Antibody Fv design against a Desulfobacteraceae response regulator

Target sequence: MEQIKKSILIVDDEIYIRQSFIDYFEDRDWLVFDAESCEAALEMLKTQVCSAAIVDIRMTGMNGETFIKNASKTYPDMVFIICTGSPEYEKSEDMIQLSNVADQVFGKPMICIDKLEETILCMFAGKNS

Starting Fv: VH: EVQLVESGGGLIQPGGSLRLSCVVSGFEVSLHQMSWIRQAPGKGLEWVSVISALGNINYADSVKGRFTISRDSSQNTLYLQMNSLRAEDTAVYYCARMGPIAAAWGQGTLVTVSS VL: DIQMTQSPSPLSASVGDRVTITCQASQDIEIFLNWYQQKPGKAPKLLIHDASSLQAGVPSRFSGSGSGTDFTFTISSLQPEDIATYYCQQFDEYPLTFGGGTKVEIK

A model of the two together, with the target as the first chain:
Amino acid sequence: MEQIKKSILIVDDEIYIRQSFIDYFEDRDWLVFDAESCEAALEMLKTQVCSAAIVDIRMTGMNGETFIKNASKTYPDMVFIICTGSPEYEKSEDMIQLSNVADQVFGKPMICIDKLEETILCMFAGKNS
Amino acid sequence: EVQLVESGGGLIQPGGSLRLSCVVSGFEVSLHQMSWIRQAPGKGLEWVSVISALGNINYADSVKGRFTISRDSSQNTLYLQMNSLRAEDTAVYYCARMGPIAAAWGQGTLVTVSS
Amino acid sequence: DIQMTQSPSPLSASVGDRVTITCQASQDIEIFLNWYQQKPGKAPKLLIHDASSLQAGVPSRFSGSGSGTDFTFTISSLQPEDIATYYCQQFDEYPLTFGGGTKVEIK
């Protein structure tokens, strides 16, 4: 099954957070998927590959950085955005070195989802010249 | 009906230059991680270079500084510029779309570097 | 660089035999390993990704297992069309590296 160009996976254990992203992205004609855990996200990706993911770092079970590390290697065309409620969070060296992870980390509560969308679209455009 | 068609191979003397092209159809070259992989006659596979969907580039040490990978979205084509060619660069060169969902390879183009 | 060591090479077996090929990585690569089939005169074909995940359309007689440094590729019942060279390939880190290949022949 081919990757869907304008598709996004929301990985967050809080239903109200996922619903906010779902509402925003569906209104902008994205195909939206959500998962309540990183394990659920990995399982879903085996049958439906998305073009982007928004990932919460602090979840029970597999943490978001481990999910991104694994998924970015298996799905190299997929881009990842970190969205966290932890103001002290800093990307590990592994995350900094991944080219398909956005440089900017977005905080919760999310005030400007349009900035997050813009970041994803810029990453899709790439820097080819 | 994904297709990758390599061209530009041939016989060249050491120190010469060639540019390989890979014309892609059935997908957009700039939306996927694309690689060049080579295989010397009778030998195994060797990765040469990659350009990610995001435009990040890596090279094998044996070709770094001599080979340049690039792509042209308007012509849906992947390129490999090969300079300062050596006898050990003799191989069939494959263009490949990487990734498990839709991995695809061309049939290759032969580059022979010989005096 | 991550060195990938394949064995056996070459391998001869009869139609219907169980064929096992091993691949050893010089460092822990978790599950980030692919298996390719290359028939004479043809480009390689991806059969298995992430150590054990079968590509769509690939017959179920092919399987893969392992993690870390030791990986196994199995053909449960060898068929005539399975005559090929098989390569493992790690994608844990650059440079991407292949095993030396295992040529499977019918005896």
């Amino acid at each position: 099954m081919e990757q869907i160009k304008k598709s996004i996976l929301i990985v967050d254990d809080e239903i109200y957070i996922r619903q906010s992203f779902i509402d925003y992205f569906e209104d902008r004609d994205w195909l939206v998927f959500d998962a309540e855990s990183c394990e659920a996200a990995l399982e879903m990706l085996k049958t439906q590959v998305c073009s982007a993911a928004i990932v919460d770092i602090r979840m029970t079970g597999m943490n978001g950085e481990t999910f991104i590390k694994n998924a970015s290697k298996t799905y190299p065309d997929m881009v990842f955005i970190i969205c966290t409620g932890s103001p002290e969070y800093e990307k590990s060296e592994d995350m900094i070195q991944l080219s398909n992870v956005a440089d900017q980390v977005f905080g919760k509560p999310m005030i400007c989802i349009d900035k997050l969308e813009e970041t994803i679209l810029c990453m899709f455009a790439g820097k080819n010249s | 009906e994904v297709q990758l068609v390599e061209s530009g191979g041939g016989l060249i003397q050491p120190g010469g230059s060639l540019r390989l092209s890979c014309v892609v159809s059935g997908f957009e070259v700039s939306l996927h991680q694309m690689s060049w992989i080579r295989q010397a006659p009778g030998k195994g596979l060797e990765w040469v270079s990659v350009i990610s969907a995001l435009g990040n580039i890596n090279y094998a040490d044996s070709v770094k500084g001599r080979f340049t990978i690039s792509r042209d979205s308007s012509q849906n084509t992947l390129y490999l510029q090969m300079n300062s060619l050596r006898a050990e660069d003799t191989a069939v060169y494959y263009c490949a779309r990487m990734g498990p969902i839709a991995a695809a390879w061309g049939q290759g183009t032969l580059v022979t570097v010989s005096s | 660089d991550i060195q990938m060591t394949q064995s056996p090479s070459p391998l001869s077996a009869s139609v219907g035999d169980r064929v096992t090929i091993t691949c050893q990585a010089s460092q822990d690569i978790e599950i980030f390993l692919n298996w390719y089939q290359q028939k004479p005169g043809k480009a390689p074909k991806l059969l298995i990704h992430d150590a054990s995940s079968l590509q769509a359309g690939v017959p179920s007689r092919f399987s893969g297992s392992g993690s870390g440094t030791d990986f196994t590729f199995t053909i449960s019942s060898l068929q005539p069309e399975d005559i090929a060279t098989y390569y493992c390939q790690q994608f844990d880190e650059y440079p991407l590296t292949f095993g030396g290949g295992t040529k499977v022949e019918i005896k």

The target comes from a response regulator with CheY-like receiver, AAA-type ATPase and DNA-binding domains. The starting Fv sits on the helix carrying target N70, K73 and T74 and the following loop through P76 and D77. The light chain takes the helix, while the heavy chain covers the loop and reaches target V49, S99 and N100. Residues are numbered sequentially along each chain, not by an antibody scheme. All structures and binding outcomes here are computed, not measured.

Heavy-chain E28->H is predicted to improve binding and becomes the current lead. Neither side chain holds a steady contact from this CDR-H1 position. Nearby heavy-chain L31 gains packing on target Q3, while light-chain E30 loses its salt bridge to target K69. Removing a negative charge near the target's acidic N-terminus may help, though no direct contact shows this.

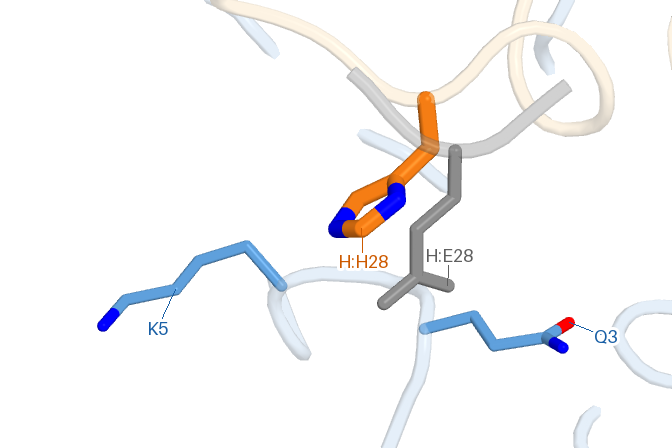
Heavy-chain E28->H near target Q3 and K5, with the old side chain gray, the new one orange and target residues blue. Only one of the repeated predictions is pictured each time, with dashes for its possible hydrogen bonds; the text follows the consensus of the predictions, so the two can differ.

Heavy-chain L31->N / light-chain H49->S is expected to be a weaker binder than the current lead, which stays. Heavy-chain 31 trades packing on target Q3 and I4 for hydrogen bonds to E2 and K127, and light-chain framework position 49 loses a faint touch on target T74. Heavy-chain H32 also loses its hydrogen bond to target D77. The new polar contacts apparently do not repay these losses.

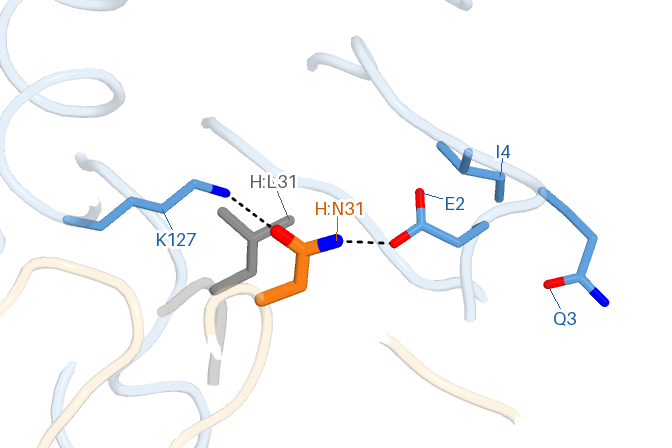
Heavy-chain L31->N with target E2, Q3, I4 and K127.

With heavy-chain H32->Y / light-chain D92->Y, predicted binding is reduced and both edits are dropped. Heavy-chain Y32 still packs on target D77 but lacks the histidine's hydrogen bond. In CDR-L3, Y92 keeps the backbone hydrogen bond to target K73 but cannot form the salt bridge. Either loss could account for the result.

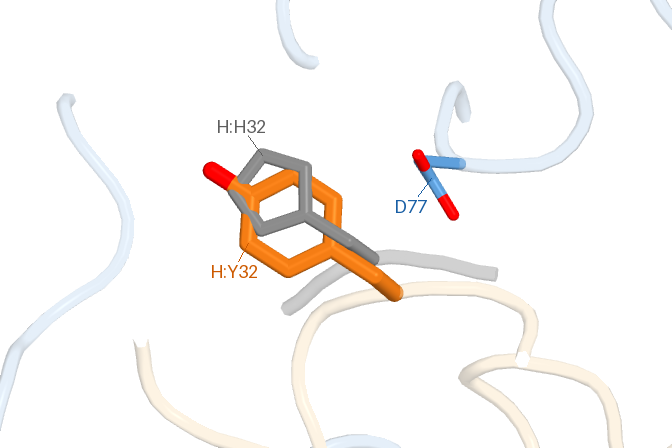
Heavy-chain H32->Y beside target D77.

Heavy-chain L54->V / G99->Q leaves predicted binding essentially unchanged and is not kept. The shorter valine in CDR-H2 gives up packing on target N100 and M123 and only grazes S99 and K127. The glutamine in CDR-H3 merely brushes target T74, P76 and D77. The leucine's packing may be dispensable, unless the edits offset each other.

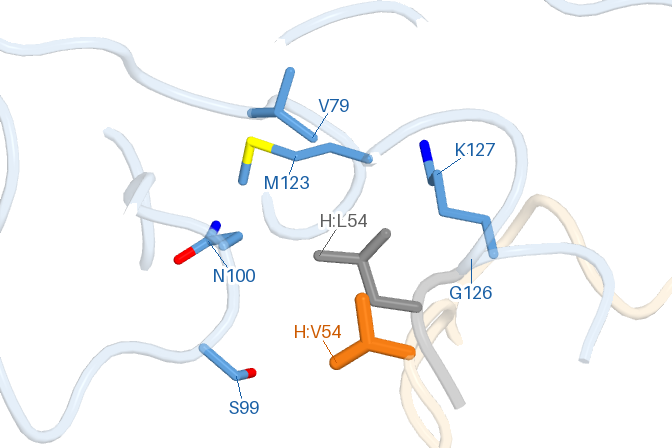
Heavy-chain L54->V with target V79, S99, N100, M123, G126 and K127.

Heavy-chain H28->Y / Q33->R is predicted to impair binding severely and is discarded. The candidate cannot be placed reliably on the target. In the current lead, heavy-chain H28 has no steady contact, whereas Q33 packs on target P76 and hydrogen-bonds through its backbone to D77. Crowding by arginine is therefore the likelier cause, though it is not tested alone.

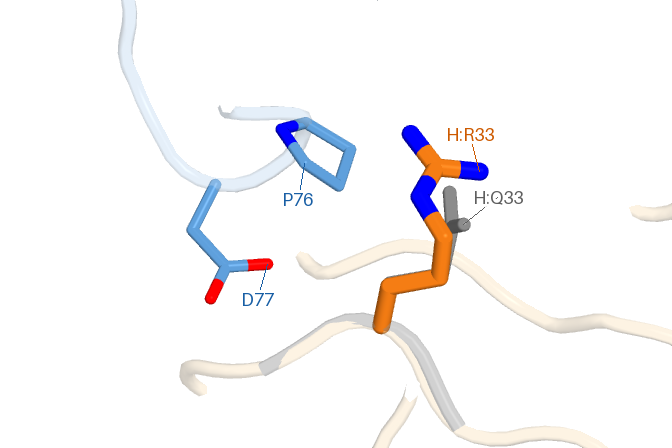
Heavy-chain Q33->R laid onto the earlier design's pose, with target P76 and D77.

For heavy-chain H32->L / A53->K / N56->Y, predicted binding is reduced, so the current lead stands. K53 packs on target D77 and F124 and hydrogen-bonds to the D77 backbone, and heavy-chain R97 gains a salt bridge to D77. However, the binder's L32 loses the hydrogen bond to target D77, and its Y56 loses the one to S99. This again suggests that histidine suits position 32.

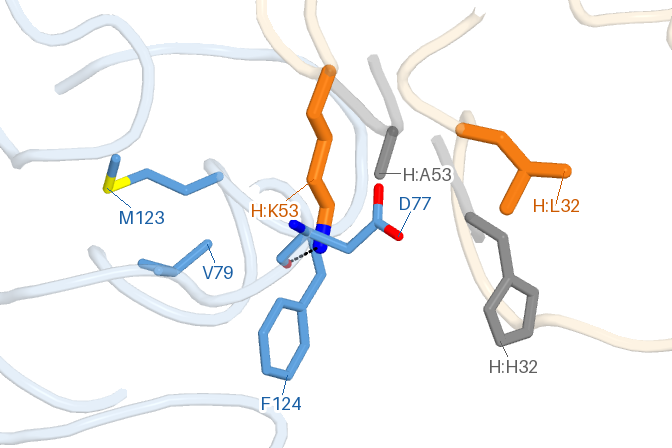
Heavy-chain A53->K and H32->L with target D77, V79, M123 and F124.

Heavy-chain H28->N makes no appreciable difference to predicted binding, and histidine stays. Asparagine packs on target M1 and E2 and hydrogen-bonds with E2, where histidine had no steady partner. Contacts with a probably mobile chain end may be worth little.

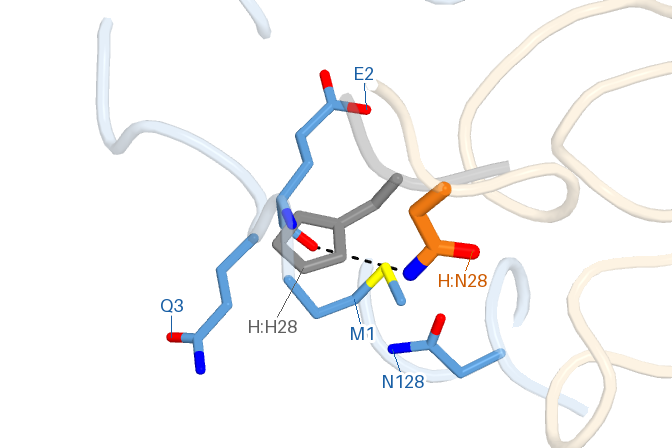
Heavy-chain H28->N with target M1, E2, Q3 and N128.

Heavy-chain Q33->Y / light-chain S53->A is expected to be a much weaker binder and is set aside. No dependable bound arrangement emerges. Light-chain S53 only skims target K46 in the current lead, so suspicion falls on fitting a bulky ring against target P76.

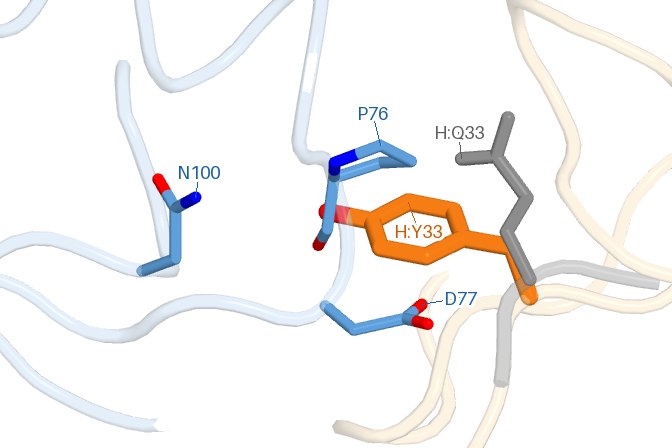
Heavy-chain Q33->Y laid onto the earlier design's pose, with target P76, D77 and N100.

Heavy-chain Q33->L alone is predicted to impair binding, and glutamine is retained. Leucine preserves both the packing on target P76 and the backbone hydrogen bond to D77, so the contacts do not explain the drop. The position may need glutamine's particular shape and polarity.

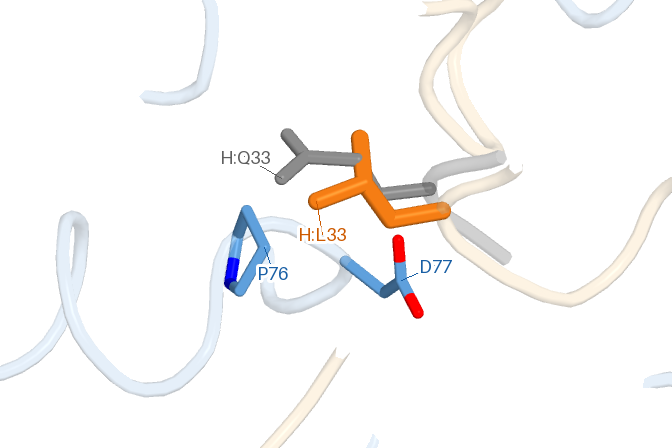
Heavy-chain Q33->L against target P76 and D77.

Predicted binding is sharply reduced for heavy-chain I101->L / light-chain F32->W / light-chain D92->P, and none is kept. The complex is too uncertain to read. In the current lead, heavy-chain I101 packs on target V49 and Y75, light-chain F32 packs on N70 and K73, and light-chain D92 pairs with K73. Proline removes that charge and may distort CDR-L3, but the effects cannot be separated.

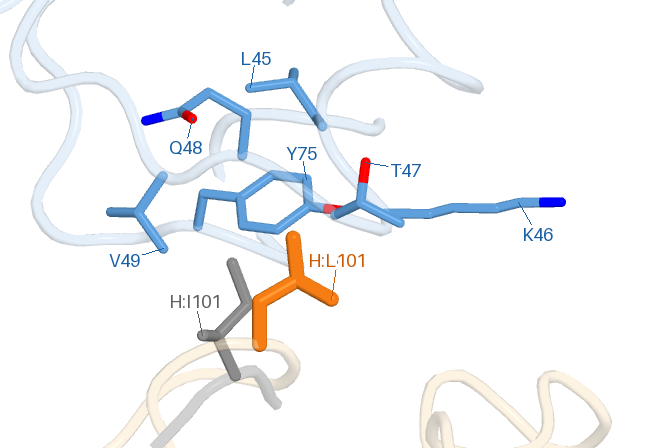
Heavy-chain I101->L with target L45, K46, T47, Q48, V49 and Y75.

With heavy-chain N56->H, predicted binding is about the same and the current lead remains. Packing on target S99 replaces the hydrogen bond to it, and heavy-chain P100 slips off target Y75. That hydrogen bond thus appears replaceable.

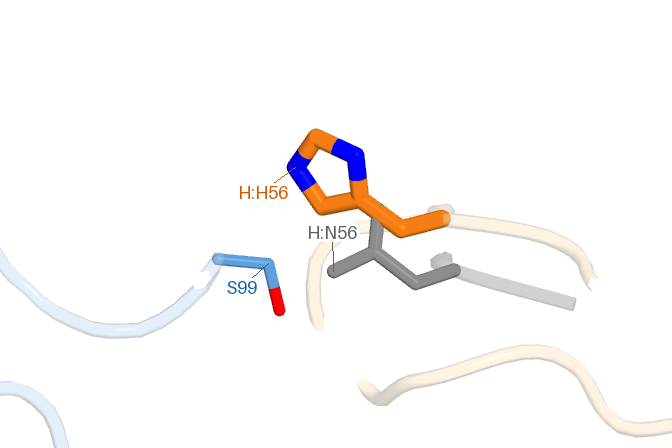
Heavy-chain N56->H beside target S99.

Heavy-chain P100->W is expected to be a weaker binder and is not adopted. Tryptophan packs on target T74 and Y75 just as proline does, but neighboring heavy-chain I101 loses Y75. The compact, rigid proline probably helps hold CDR-H3 in position.

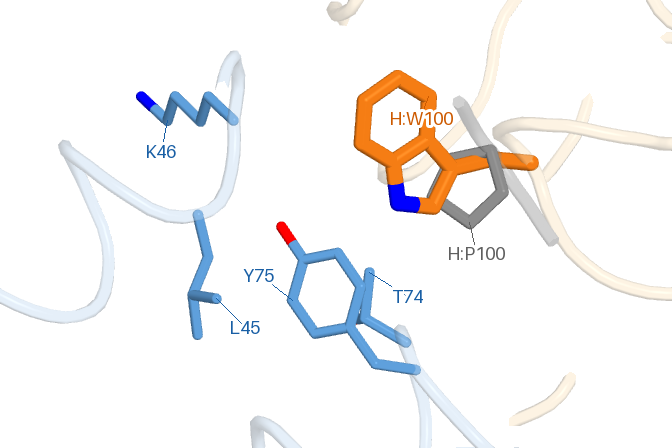
Heavy-chain P100->W with target L45, K46, T74 and Y75.

Heavy-chain N56->D / light-chain S53->T is predicted to improve binding and becomes the current lead. Aspartate keeps the hydrogen bond to target S99, and its charge may make it a better acceptor. In CDR-L2, threonine's extra methyl group accompanies a change from glancing contact to packing on target K46. Either edit or both may supply the gain.

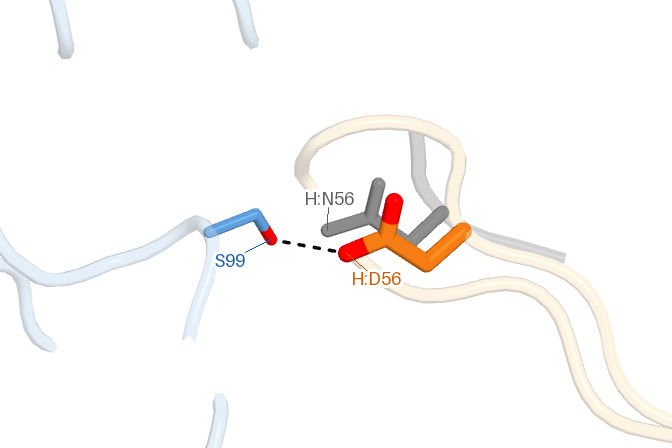
Heavy-chain N56->D beside target S99.

With heavy-chain H28->F / I101->M, predicted binding is reduced and the current lead holds. In that lead, heavy-chain H28 now packs on target M1 and E2 and makes a backbone hydrogen bond to E2. Phenylalanine keeps only the packing, and heavy-chain S30 and L31 lose contacts too. Methionine adds target K46 and T47 to V49 and Y75, so the cost may lie in CDR-H1 or in methionine's flexibility.

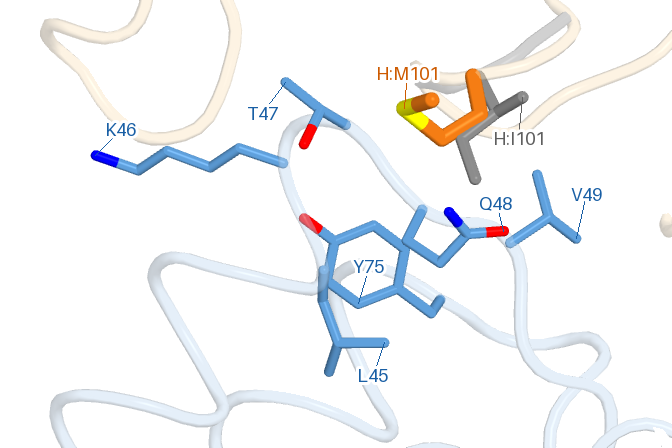
Heavy-chain I101->M with target L45, K46, T47, Q48, V49 and Y75.

Heavy-chain G99->N / light-chain F91->D is predicted to impair binding greatly and goes no further. It yields no trustworthy model of the complex. Heavy-chain G99 lies lightly against target T74 and P76, and light-chain F91 packs on target K73. Since glutamine was tolerated at 99 in an earlier pair, losing the aromatic ring is the stronger suspect, even with a lysine nearby to meet the aspartate.

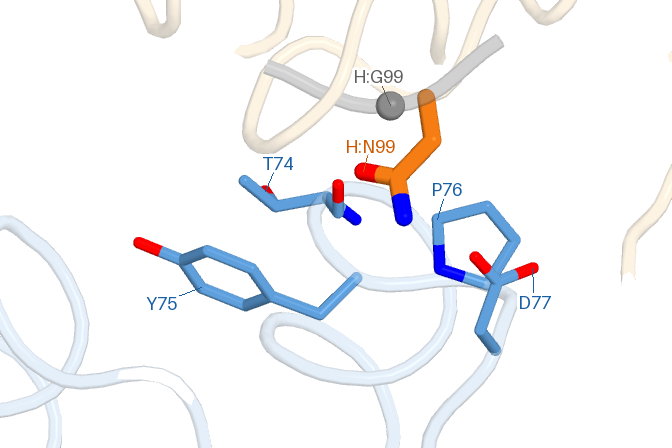
Heavy-chain G99->N laid onto the earlier design's pose, with target T74, Y75, P76 and D77.

Heavy-chain P100->L / light-chain F91->L is expected to be a far weaker binder, leaving the current lead in place. Its placement on the target is unresolved. The edits remove the proline against target T74 and Y75 and the phenylalanine against K73. Hydrophobicity alone seems insufficient in at least one of these positions.

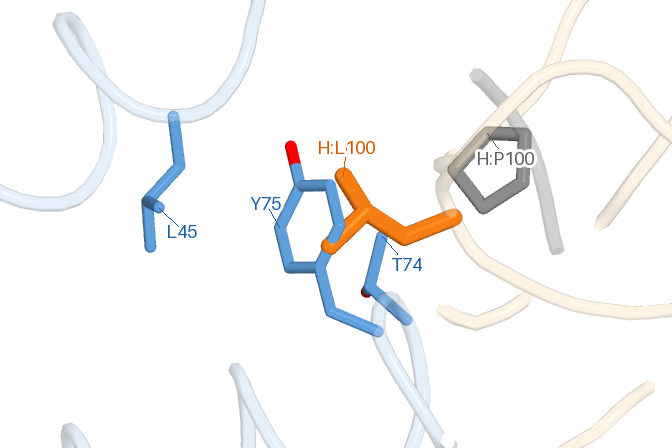
Heavy-chain P100->L laid onto the earlier design's pose, with target L45, T74 and Y75.

Heavy-chain A53->L / I101->W / A102->S is predicted to improve binding and takes over as the current lead. Tryptophan keeps the packing on target V49 and Y75, extends it to L45, Q48, C50 and M78, and hydrogen-bonds to the L45 backbone. Leucine packs on target D77 and F124 where alanine met K127, and serine has no steady contact. Some CDR-H1 contacts with target E2, Q3 and K127 are lost. A large ring filling a mostly hydrophobic pocket is an attractive explanation, but the leucine may share the credit.

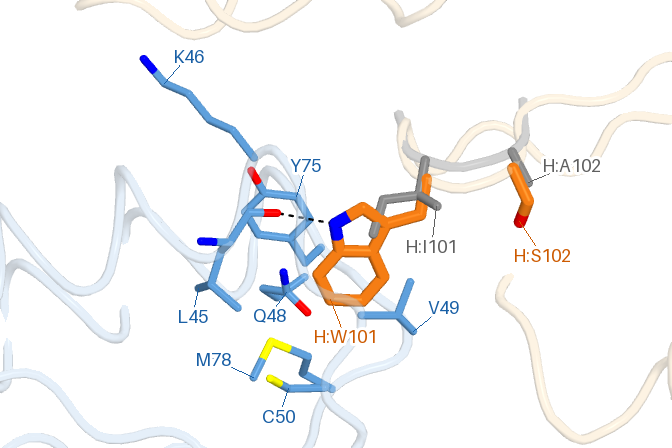
Heavy-chain I101->W and A102->S with target L45, K46, Q48, V49, C50, Y75 and M78.

This candidate is the best overall, with a confidently modelled interface and predicted binding far better than the start. It carries heavy-chain E28->H / A53->L / N56->D / I101->W / A102->S and light-chain S53->T.

Final Fv: VH: EVQLVESGGGLIQPGGSLRLSCVVSGFHVSLHQMSWIRQAPGKGLEWVSVISLLGDINYADSVKGRFTISRDSSQNTLYLQMNSLRAEDTAVYYCARMGPWSAAWGQGTLVTVSS VL: DIQMTQSPSPLSASVGDRVTITCQASQDIEIFLNWYQQKPGKAPKLLIHDASTLQAGVPSRFSGSGSGTDFTFTISSLQPEDIATYYCQQFDEYPLTFGGGTKVEIK

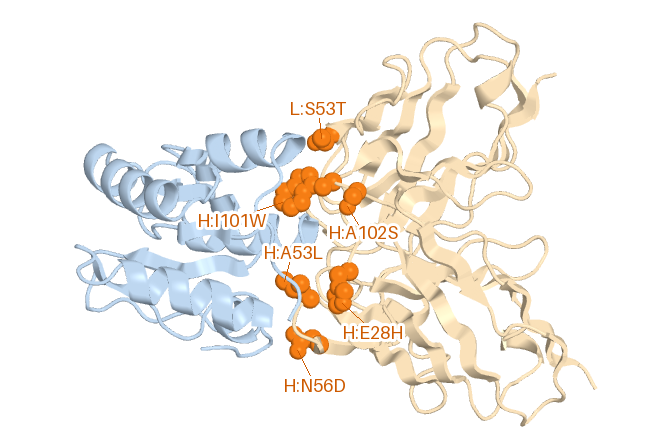
The whole final complex, with the target pale blue, the binder pale orange and side chains that differ from the start as orange spheres.

The predictions favor a binder anchored on target K73 through D77. On the light chain, that means aromatic F32 and F91 against target K73, acidic D92 pairing with it, and D50 hydrogen-bonding to T74. On the heavy chain, it means compact P100 on target T74 and Y75, Q33 on P76, and H32 hydrogen-bonding to D77.

Around that core, the predictions favor heavy-chain W101 in the pocket between target L45, V49 and Y75, together with L53 against target F124. They also favor heavy-chain D56 at target S99 paired with light-chain T53 at target K46, and histidine or asparagine over glutamate at heavy-chain 28. They argue against replacing heavy-chain Q33 or P100, and against combinations that remove heavy-chain H32 or light-chain F91 or D92. Extra contacts at the target's termini are not by themselves a sign of better predicted binding.